A tyrosine on a helix of PerR, the peroxide-responsive repressor from Clostridium, lies amid the site addressed by this 86-residue minibinder. Valine, threonines and several positively charged side chains surround it. All structures and binding outcomes described here are computed, and none comes from an assay.

The target sequence: MRKLEYIENAKAKLKAKGYKVTSSRTKILNAICGSKKHITADEIYKKLKEKNIGVTTVYRNVSLFEKIGILKEIYVSDKRYYELEGTGKYKIHIHTKCVRCNKVMDLDDKYIKDNLNSFMKSIEKSDCVSVQGVSIILSVLCDKCKT

The starting binder: MTEKEMERALEIARELLESGMSRRDVAEALASKYGEDVQIYLAQIAAEGYMEESGIESEEDLTEEDEKEIDELYFRKVEEILKELQ

Backbone model:
């Protein structure tokens, strides 16, 4: 999905929930969309402190974005990360976490996600349910730690 | 971070201090585990306190000057928490 399209969808969610689309909220959204997939609220603030946006403004709006479904919260060890809410038919999020060094990485393989989509369709057909999202965290040994 | 989670964090800090850890090491341990959650919680508390004192009913009505004042309250509270944990 294009960055601009995602930002416009996020703005629409804000409006639908009764929130203003402020300059600060737009700058925060742009910072998130221009970032690595896993980002902390502090990292978002650091990207924005040259733009005269306060730390509490960032923290409060990141929390709001998670609450209304613009961001998804992910805990790895004791650290809270955020990522953009998925936009595929099924919101599939796949992460690996190294059990030795706690490094978190995305598994963004198209074939794996396509297979999971097919699996989710089979579940919906078999159990007469509507899958709304999928979150997978794999405990692994990363290349550094497996040697 | 809820009030219950804050109470648990303080209980853990007390136990670590009683085990012989320095206040600095305890503060680093808690910041590593609860750091961003505590900061998000304190940012929310600072905003709520400021709004109550200022008679502002909605965060949607905060001005840039209001947000600067809230930042000042937040930093002061963070400093107080870190001093209590040392």
């Amino acid at each position: 999905m294009r960055k601009l399209e995602y930002i416009e969808n996020a703005k629409a969610k804000l409006k639908a929930k009764g929130y203003k689309v402020t300059s600060s909220r737009t700058k925060i959204l742009n910072a998130i969309c221009g970032s690595k997939k896993h980002i902390t609220a502090d990292e978002i603030y650091k990207k924005l402190k040259e733009k005269n946006i306060g730390v509490t403004t960032v923290y409060r709006n990141v929390s709001l974005f998670e609450k209304i479904g613009i961001l998804k919260e992910i805990y790895v060890s004791d650290k809270r990360y955020y990522e953009l809410e998925g936009t595929g038919k099924y919101k599939i999020h796949i992460h690996t976490k190294c059990v030795r060094c706690n490094k978190v990485m995305d598994l963004d393989d198209k074939y794996i996600k396509d297979n999971l989509n097919s699996f989710m369709k089979s579940i919906e057909k078999s159990d007469c349910v509507s899958v709304q999202g999928v979150s997978i965290i794999l405990s692994v040994l990363c290349d550094k730690c497996k040697t | 971070m809820t009030e219950k989670e804050m109470e648990r964090a303080l209980e853990i800090a007390r136990e670590l201090l009683e085990s012989g850890m320095s206040r600095r090491d305890v503060a680093e341990a808690l910041a590593s585990k609860y750091g961003e959650d505590v900061q998000i919680y304190l940012a929310q508390i600072a905003a709520e306190g400021y709004m109550e004192e200022s008679g502002i009913e909605s965060e949607e009505d905060l001005t840039e000057e209001d947000e600067k004042e809230i930042d000042e309250l937040y930093f002061r509270k963070v400093e107080e928490i870190l001093k209590e944990l040392q």

At the start, the binder's third helix lies across that tyrosine, target Tyr59. The following acidic loop reaches target Lys20, Arg25 and Arg60, and the fourth helix covers target Gly54 through Thr57. Every substitution is in the binder. Each mutant is made from the best design so far and compared with it, and only improvements are carried forward.

What does E36R/Q39E/I40H do to the interaction with the target?

Nothing notable; the predicted interaction holds. Arg36 gives up the glutamate's hydrogen bonds to the backbone of target Ala41 and Asp42. Glu39 still rests on target Tyr59 but loses the glutamine's hydrogen bond. His40 keeps the packing on Tyr59, adds target Tyr82 and bonds to target Ser63, which may offset those losses. The starting design stays.

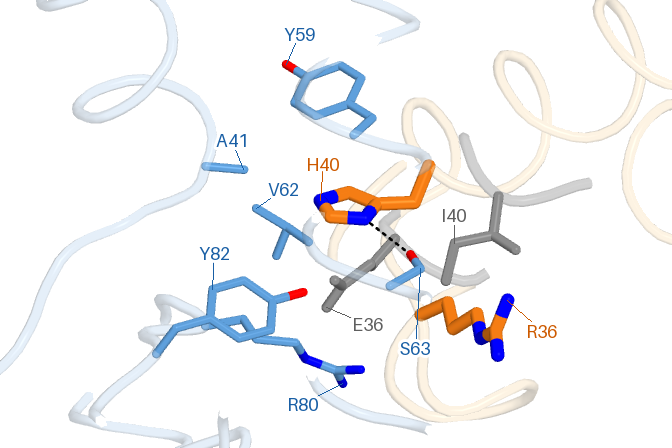
E36R and I40H near target Tyr59, Ser63 and Arg80, with the old binder laid onto the new pose, old side chains gray, new ones orange and target residues blue. These views use one predicted model apiece and draw its polar contacts as dashes; the text counts only contacts that most of the models share.

How does E36T/I40Q/D71F rate as a modification?

Harmful to predicted binding, most likely. The mutant has no reliable placement on the target. Binder Asp71 normally hydrogen-bonds to the backbone of target Val55 and Thr56 and to the Thr56 side chain. Phenylalanine cannot do this, though disturbing the contacts of binder Glu36 and Ile40 may also contribute.

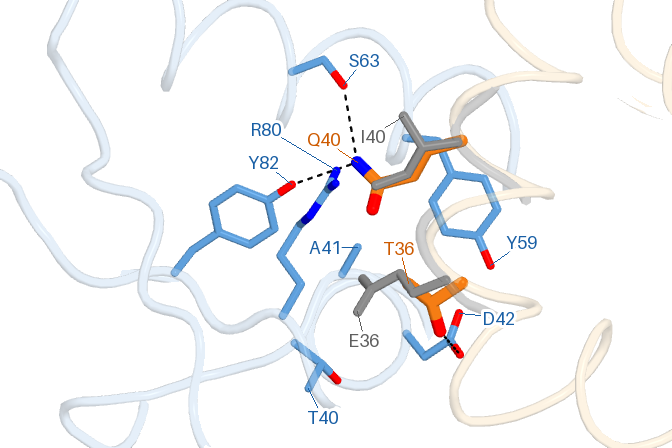
E36T and I40Q near target Ala41, Asp42 and Tyr59.

Which way does A47L/E60K/L62Q shift affinity?

Neither way; computed affinity is about the same. Leu47 sits against target Arg60 as alanine does. Lys60 loses the glutamate's bonds to target Lys20 and Arg25 but finds the backbone of target Lys17, while Gln62 turns a faint contact with Arg60 into a hydrogen bond. Elsewhere, binder Glu28 engages target Tyr45 and Lys49 as binder Asp61 and Glu67 lose polar contacts. The trade appears even and is not kept.

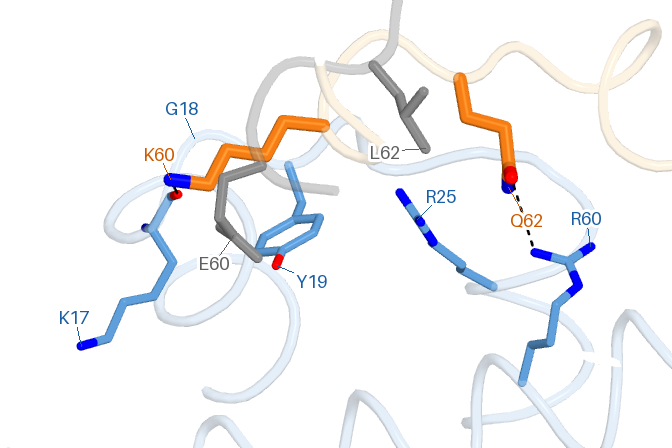
E60K and L62Q near target Lys17, Arg25 and Arg60, with the old binder laid onto the new pose.

What happens to the interaction with K33R/A47L/E67K?

It is predicted to loosen greatly, and no dependable complex emerges. Lys67 replaces a glutamate that hydrogen-bonds to target Thr57, bringing positive charge toward an already basic surface. Since Leu47 is tolerated in the previous mutant and binder Lys33 only grazes target Asp78, the charge reversal is the likeliest cause.

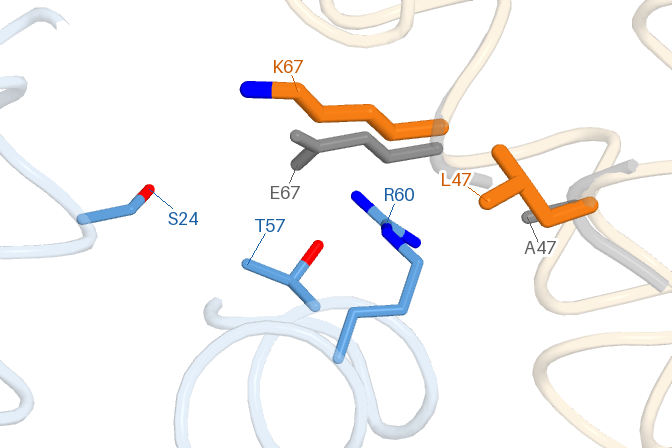
E67K and A47L near target Ser24, Thr57 and Arg60.

Is A43K/E67L/D71T beneficial, harmful or neutral?

Very harmful, by the prediction. Binder Ala43 fits against target Thr56 and Tyr59, where lysine may be too long. The other substitutions remove the carboxylates that bond to target Val55, Thr56 and Thr57. Where the new side chains sit is uncertain, so crowding and lost bonds both remain plausible.

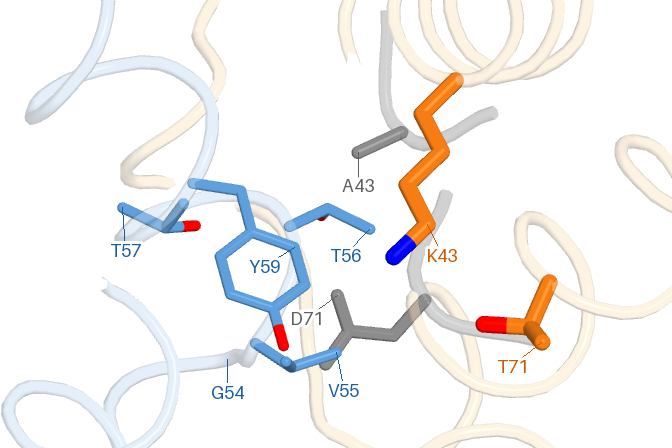
D71T and A43K near target Val55, Thr56 and Tyr59, with the mutant laid onto the earlier pose.

Where does affinity go with K68R/Y74Q/F75T?

Downward, in the model, with no settled binding arrangement. Binder Tyr74 and Phe75 cover target Val55, and Tyr74 also meets target Thr56. Smaller polar side chains probably leave that patch poorly covered. K68R keeps the charge at a position that scarcely reaches target Asn52.

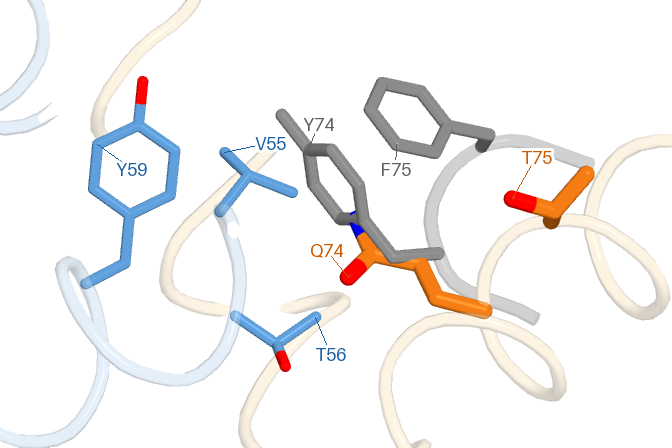
Y74Q and F75T near target Val55, Thr56 and Tyr59.

What does A47Y/E60D/D71R do to the interaction?

It loosens the modelled interaction sharply, leaving the new contacts undefined. Arginine cannot accept the backbone hydrogen bonds that binder Asp71 takes from target Val55 and Thr56. Asp60 may also fall short of target Arg25, and Tyr47 may crowd target Arg60.

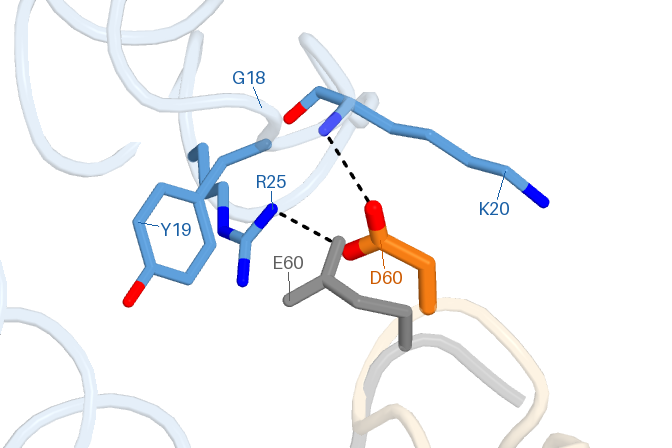
E60D near target Tyr19, Lys20 and Arg25.

How should E36A/A47V/E67M be rated?

As harmful to expected binding. Alanine and methionine lack the carboxylates that bond to the target's Ala41 and Asp42 backbone and to its Thr57, respectively. Val47 adds a branched side chain beside target Arg60. With no trustworthy structure, the blame cannot be divided.

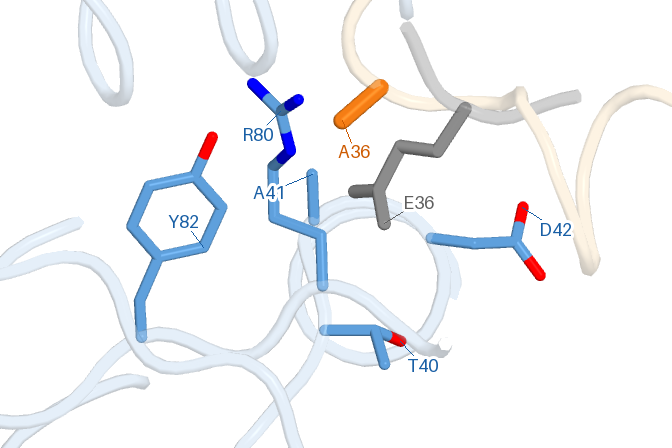
E36A near target Thr40, Ala41 and Asp42.

In which direction does S32F/E36K/A47K move affinity?

Downward; predicted affinity drops and the docking becomes uncertain. Binder Ser32 has no lasting contact to lose. Lys36 removes the acid that bonds to target Ala41 and Asp42, while Lys47 puts a positive charge where alanine touches target Arg60, so repulsion is a reasonable guess.

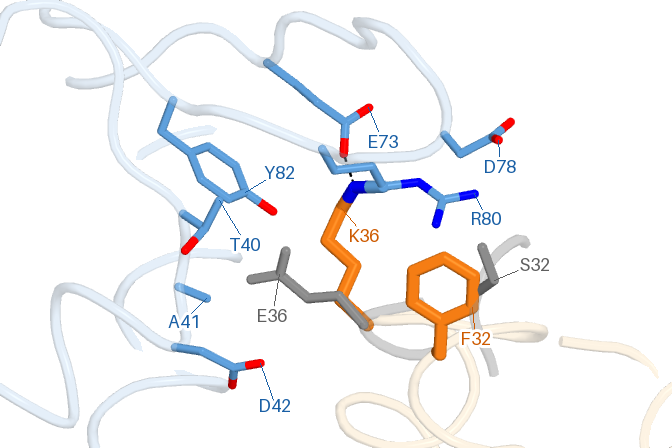
E36K and S32F near target Ala41, Asp42, Asp78 and Arg80.

How does the interaction respond to E36V/E67M/I70Q?

It is expected to loosen, and the binder finds no clear position. Binder Glu36 and Glu67 exchange hydrogen-bonding groups for nonpolar ones, while Ile70, which leans on target Thr56, turns polar. Any of these mismatches could account for the decline.

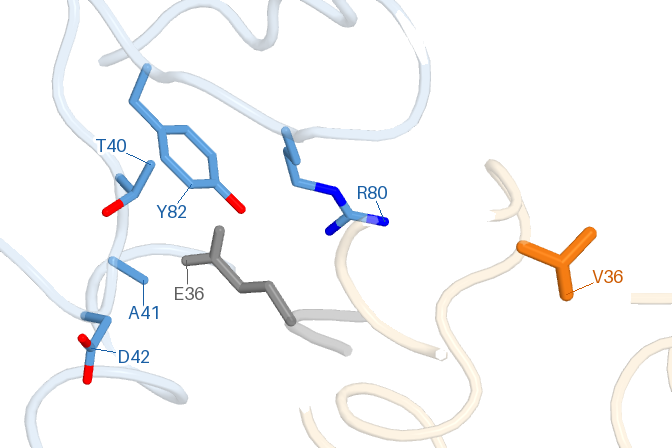
E36V near target Ala41 and Asp42, with the mutant laid onto the earlier pose.

What is the verdict on S32R/K33D/D71H?

Harmful, most likely, as computed. Binder positions 32 and 33 have little contact to begin with, so suspicion falls on His71. Its ring probably cannot reproduce the aspartate's bonds to target Val55 and Thr56, though the complex is too uncertain to show this.

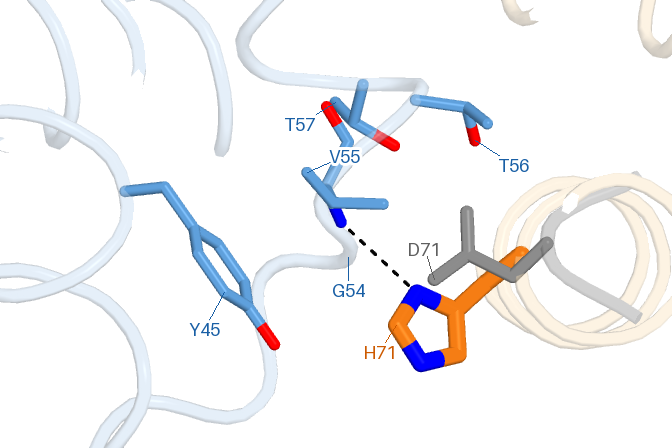
D71H near target Gly54, Val55 and Thr56.

Which way does affinity move with E36Y/E60Y/D61W?

It is predicted to fall, with no convincing bound structure. Aromatic rings replace binder acids, removing the salt bridges from Glu60 to target Arg25 and from Asp61 to target Lys20, along with the Glu36 carboxylate. Extra bulk apparently does not repay the lost polar contacts.

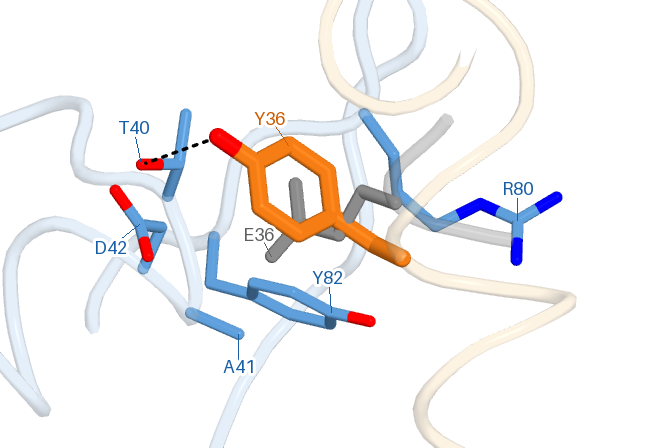
E36Y near target Ala41, Asp42 and Tyr82.

What does K33E/A47P/L62S do at the interface?

It loosens the predicted interaction severely, and no firm placement remains. Binder Ala47 touches target Arg60 from the third helix, which proline could distort because it lacks a backbone amide hydrogen. Binder Lys33 and Leu62 only brush the target, though changing them might affect the fold.

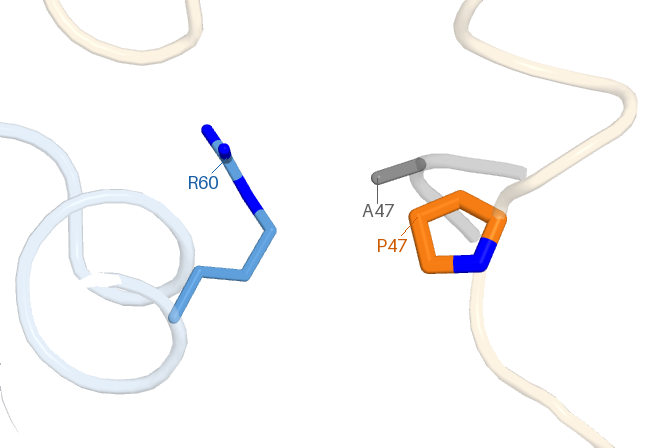
A47P beside target Arg60, with the mutant laid onto the earlier pose.

How does E60Q/D61P/F75W rate?

Harmful to modelled binding, with the new contacts unresolved. The binder loop again loses the charges that pair with target Arg25 and Lys20, and proline may alter its path. Tryptophan may also fit target Val55 less well than binder Phe75 does.

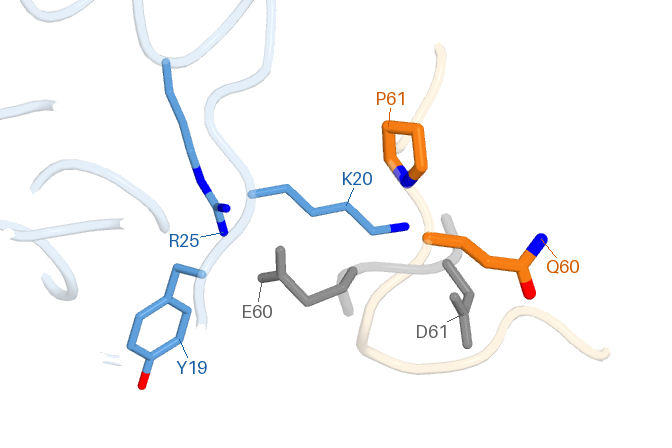
E60Q and D61P near target Tyr19, Lys20 and Arg25, with the mutant laid onto the earlier pose.

Where does A31I/Q39I/F75Y take affinity?

Upward; predicted affinity rises greatly, and this becomes the best design so far. Where Ala31 has no stable contact, Ile31 reaches target Tyr45, Val55 and Tyr59. Ile39 gives up the glutamine's hydrogen bond but stays against Tyr59. Tyr75 keeps a ring on Val55 and adds a hydrogen bond to Tyr45. Meanwhile, binder Glu36 leaves the target backbone for Tyr59 and a salt bridge with target Arg80. Better burial of the nonpolar patch probably explains the gain, though no substitution is tested alone.

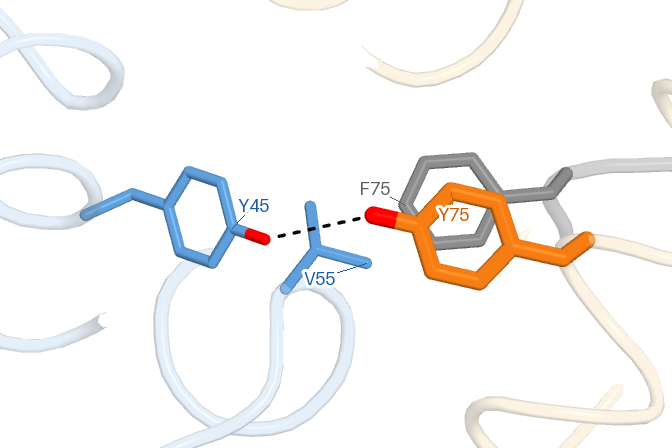
F75Y beside target Tyr45 and Val55.

What does E28K/A43E/E60R do to this design's interaction?

It is computed to loosen greatly, with no credible arrangement on the target. In the best design so far, Glu28 bonds to target Tyr45 and Lys49, and Glu60 to target Lys20 and Arg25. Reversing both charges probably turns attraction into repulsion. Glu43 may also be cramped where alanine fits against target Thr56 and Arg60.

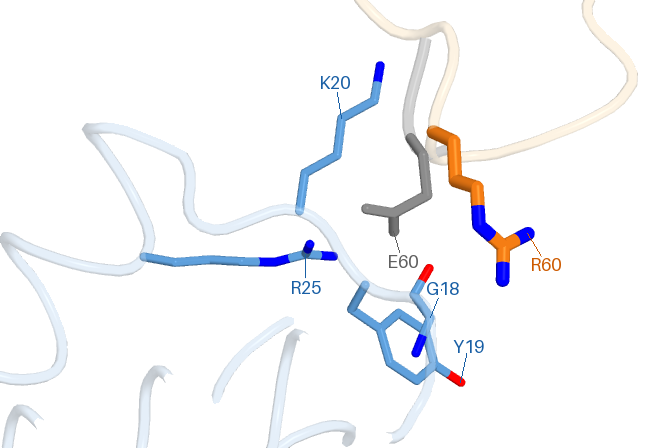
E60R near target Lys20 and Arg25, with the mutant laid onto the earlier pose.

Is E36D/I40T/K77I beneficial, harmful or neutral?

Beneficial to predicted binding, most likely, and it becomes the best design so far. Asp36 stays against target Tyr59 but loses the glutamate's bonds to target Arg80 and Tyr82. Thr40 only skims target Tyr59 and Ser63, where isoleucine packs, and position 77 has no persistent contact either way. These contacts do not explain the gain.

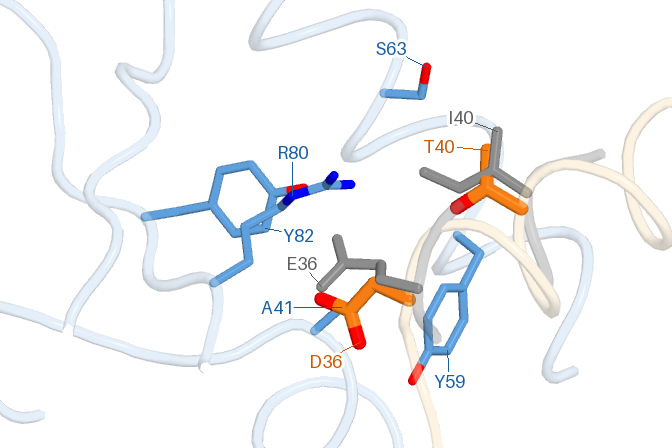
E36D and I40T near target Tyr59, Ser63, Arg80 and Tyr82.

Which way does E28R/I39S/L62K shift affinity?

Steeply downward, in the prediction. Arg28 loses the glutamate's bonds to target Tyr45 and Lys49, Ser39 no longer rests on target Tyr59, and Lys62 brings like charge close to target Arg60. The binder shifts, and its Ile31 leaves Tyr45. New backbone hydrogen bonds from binder Ile31 and Ser32 to Tyr59 apparently cannot compensate.

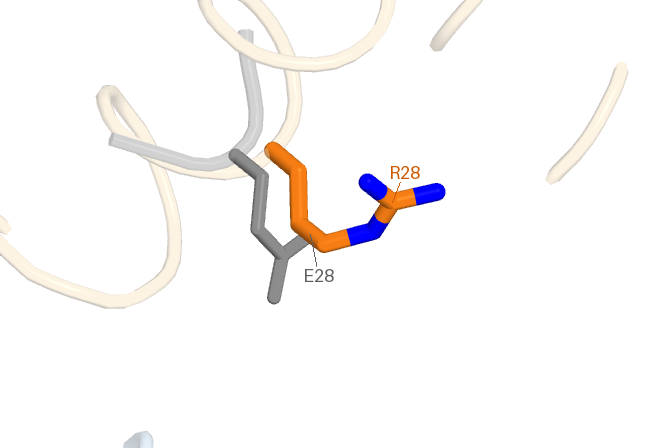
E28R, with the old binder laid onto the new pose and no target residue close enough to draw.

The best design overall combines A31I/Q39I/F75Y with E36D/I40T/K77I. It is predicted to bind far better than the start, and its interface is modelled with confidence.

Its sequence: MTEKEMERALEIARELLESGMSRRDVAEALISKYGDDVITYLAQIAAEGYMEESGIESEEDLTEEDEKEIDELYYRIVEEILKELQ

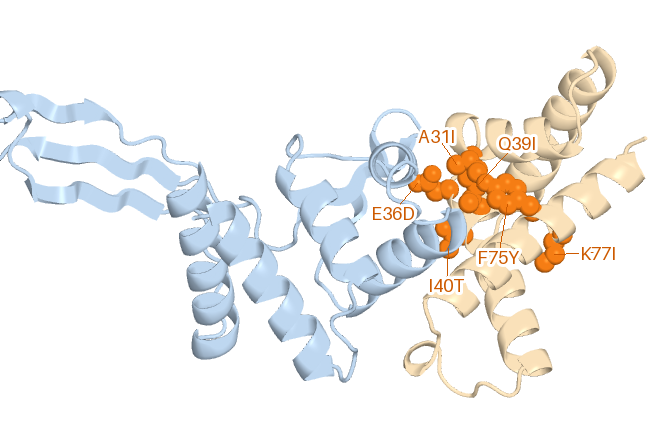
The final complex, with the target pale blue, the binder pale orange and side chains that differ from the start as orange spheres.

What, then, does this target want from a binder?

The predictions favor nonpolar cover for target Tyr45, Val55, Thr56 and Tyr59. The binder supplies it with isoleucines at 31, 39 and 70 and aromatic rings at 74 and 75, with Tyr75 also bonding to Tyr45. Around this patch they favor acids: binder Glu28 for target Lys49, Asp37 for target Arg80, Glu59 and Glu67 for target Arg60, Glu60 for target Arg25, and Asp61 for target Lys20. Binder Asp71 suits the exposed backbone where a target helix begins at Val55, and every mutant replacing it fares worse.

The predictions disfavor long charged side chains at binder position 43, proline at 47, small polar residues over the nonpolar patch, and most added positive charge facing the target's lysines and arginines. There is some latitude at binder positions 36 and 40, and Leu47 and even Lys60 are tolerated in one combination. Because substitutions always come in groups, these preferences for single positions remain inferences.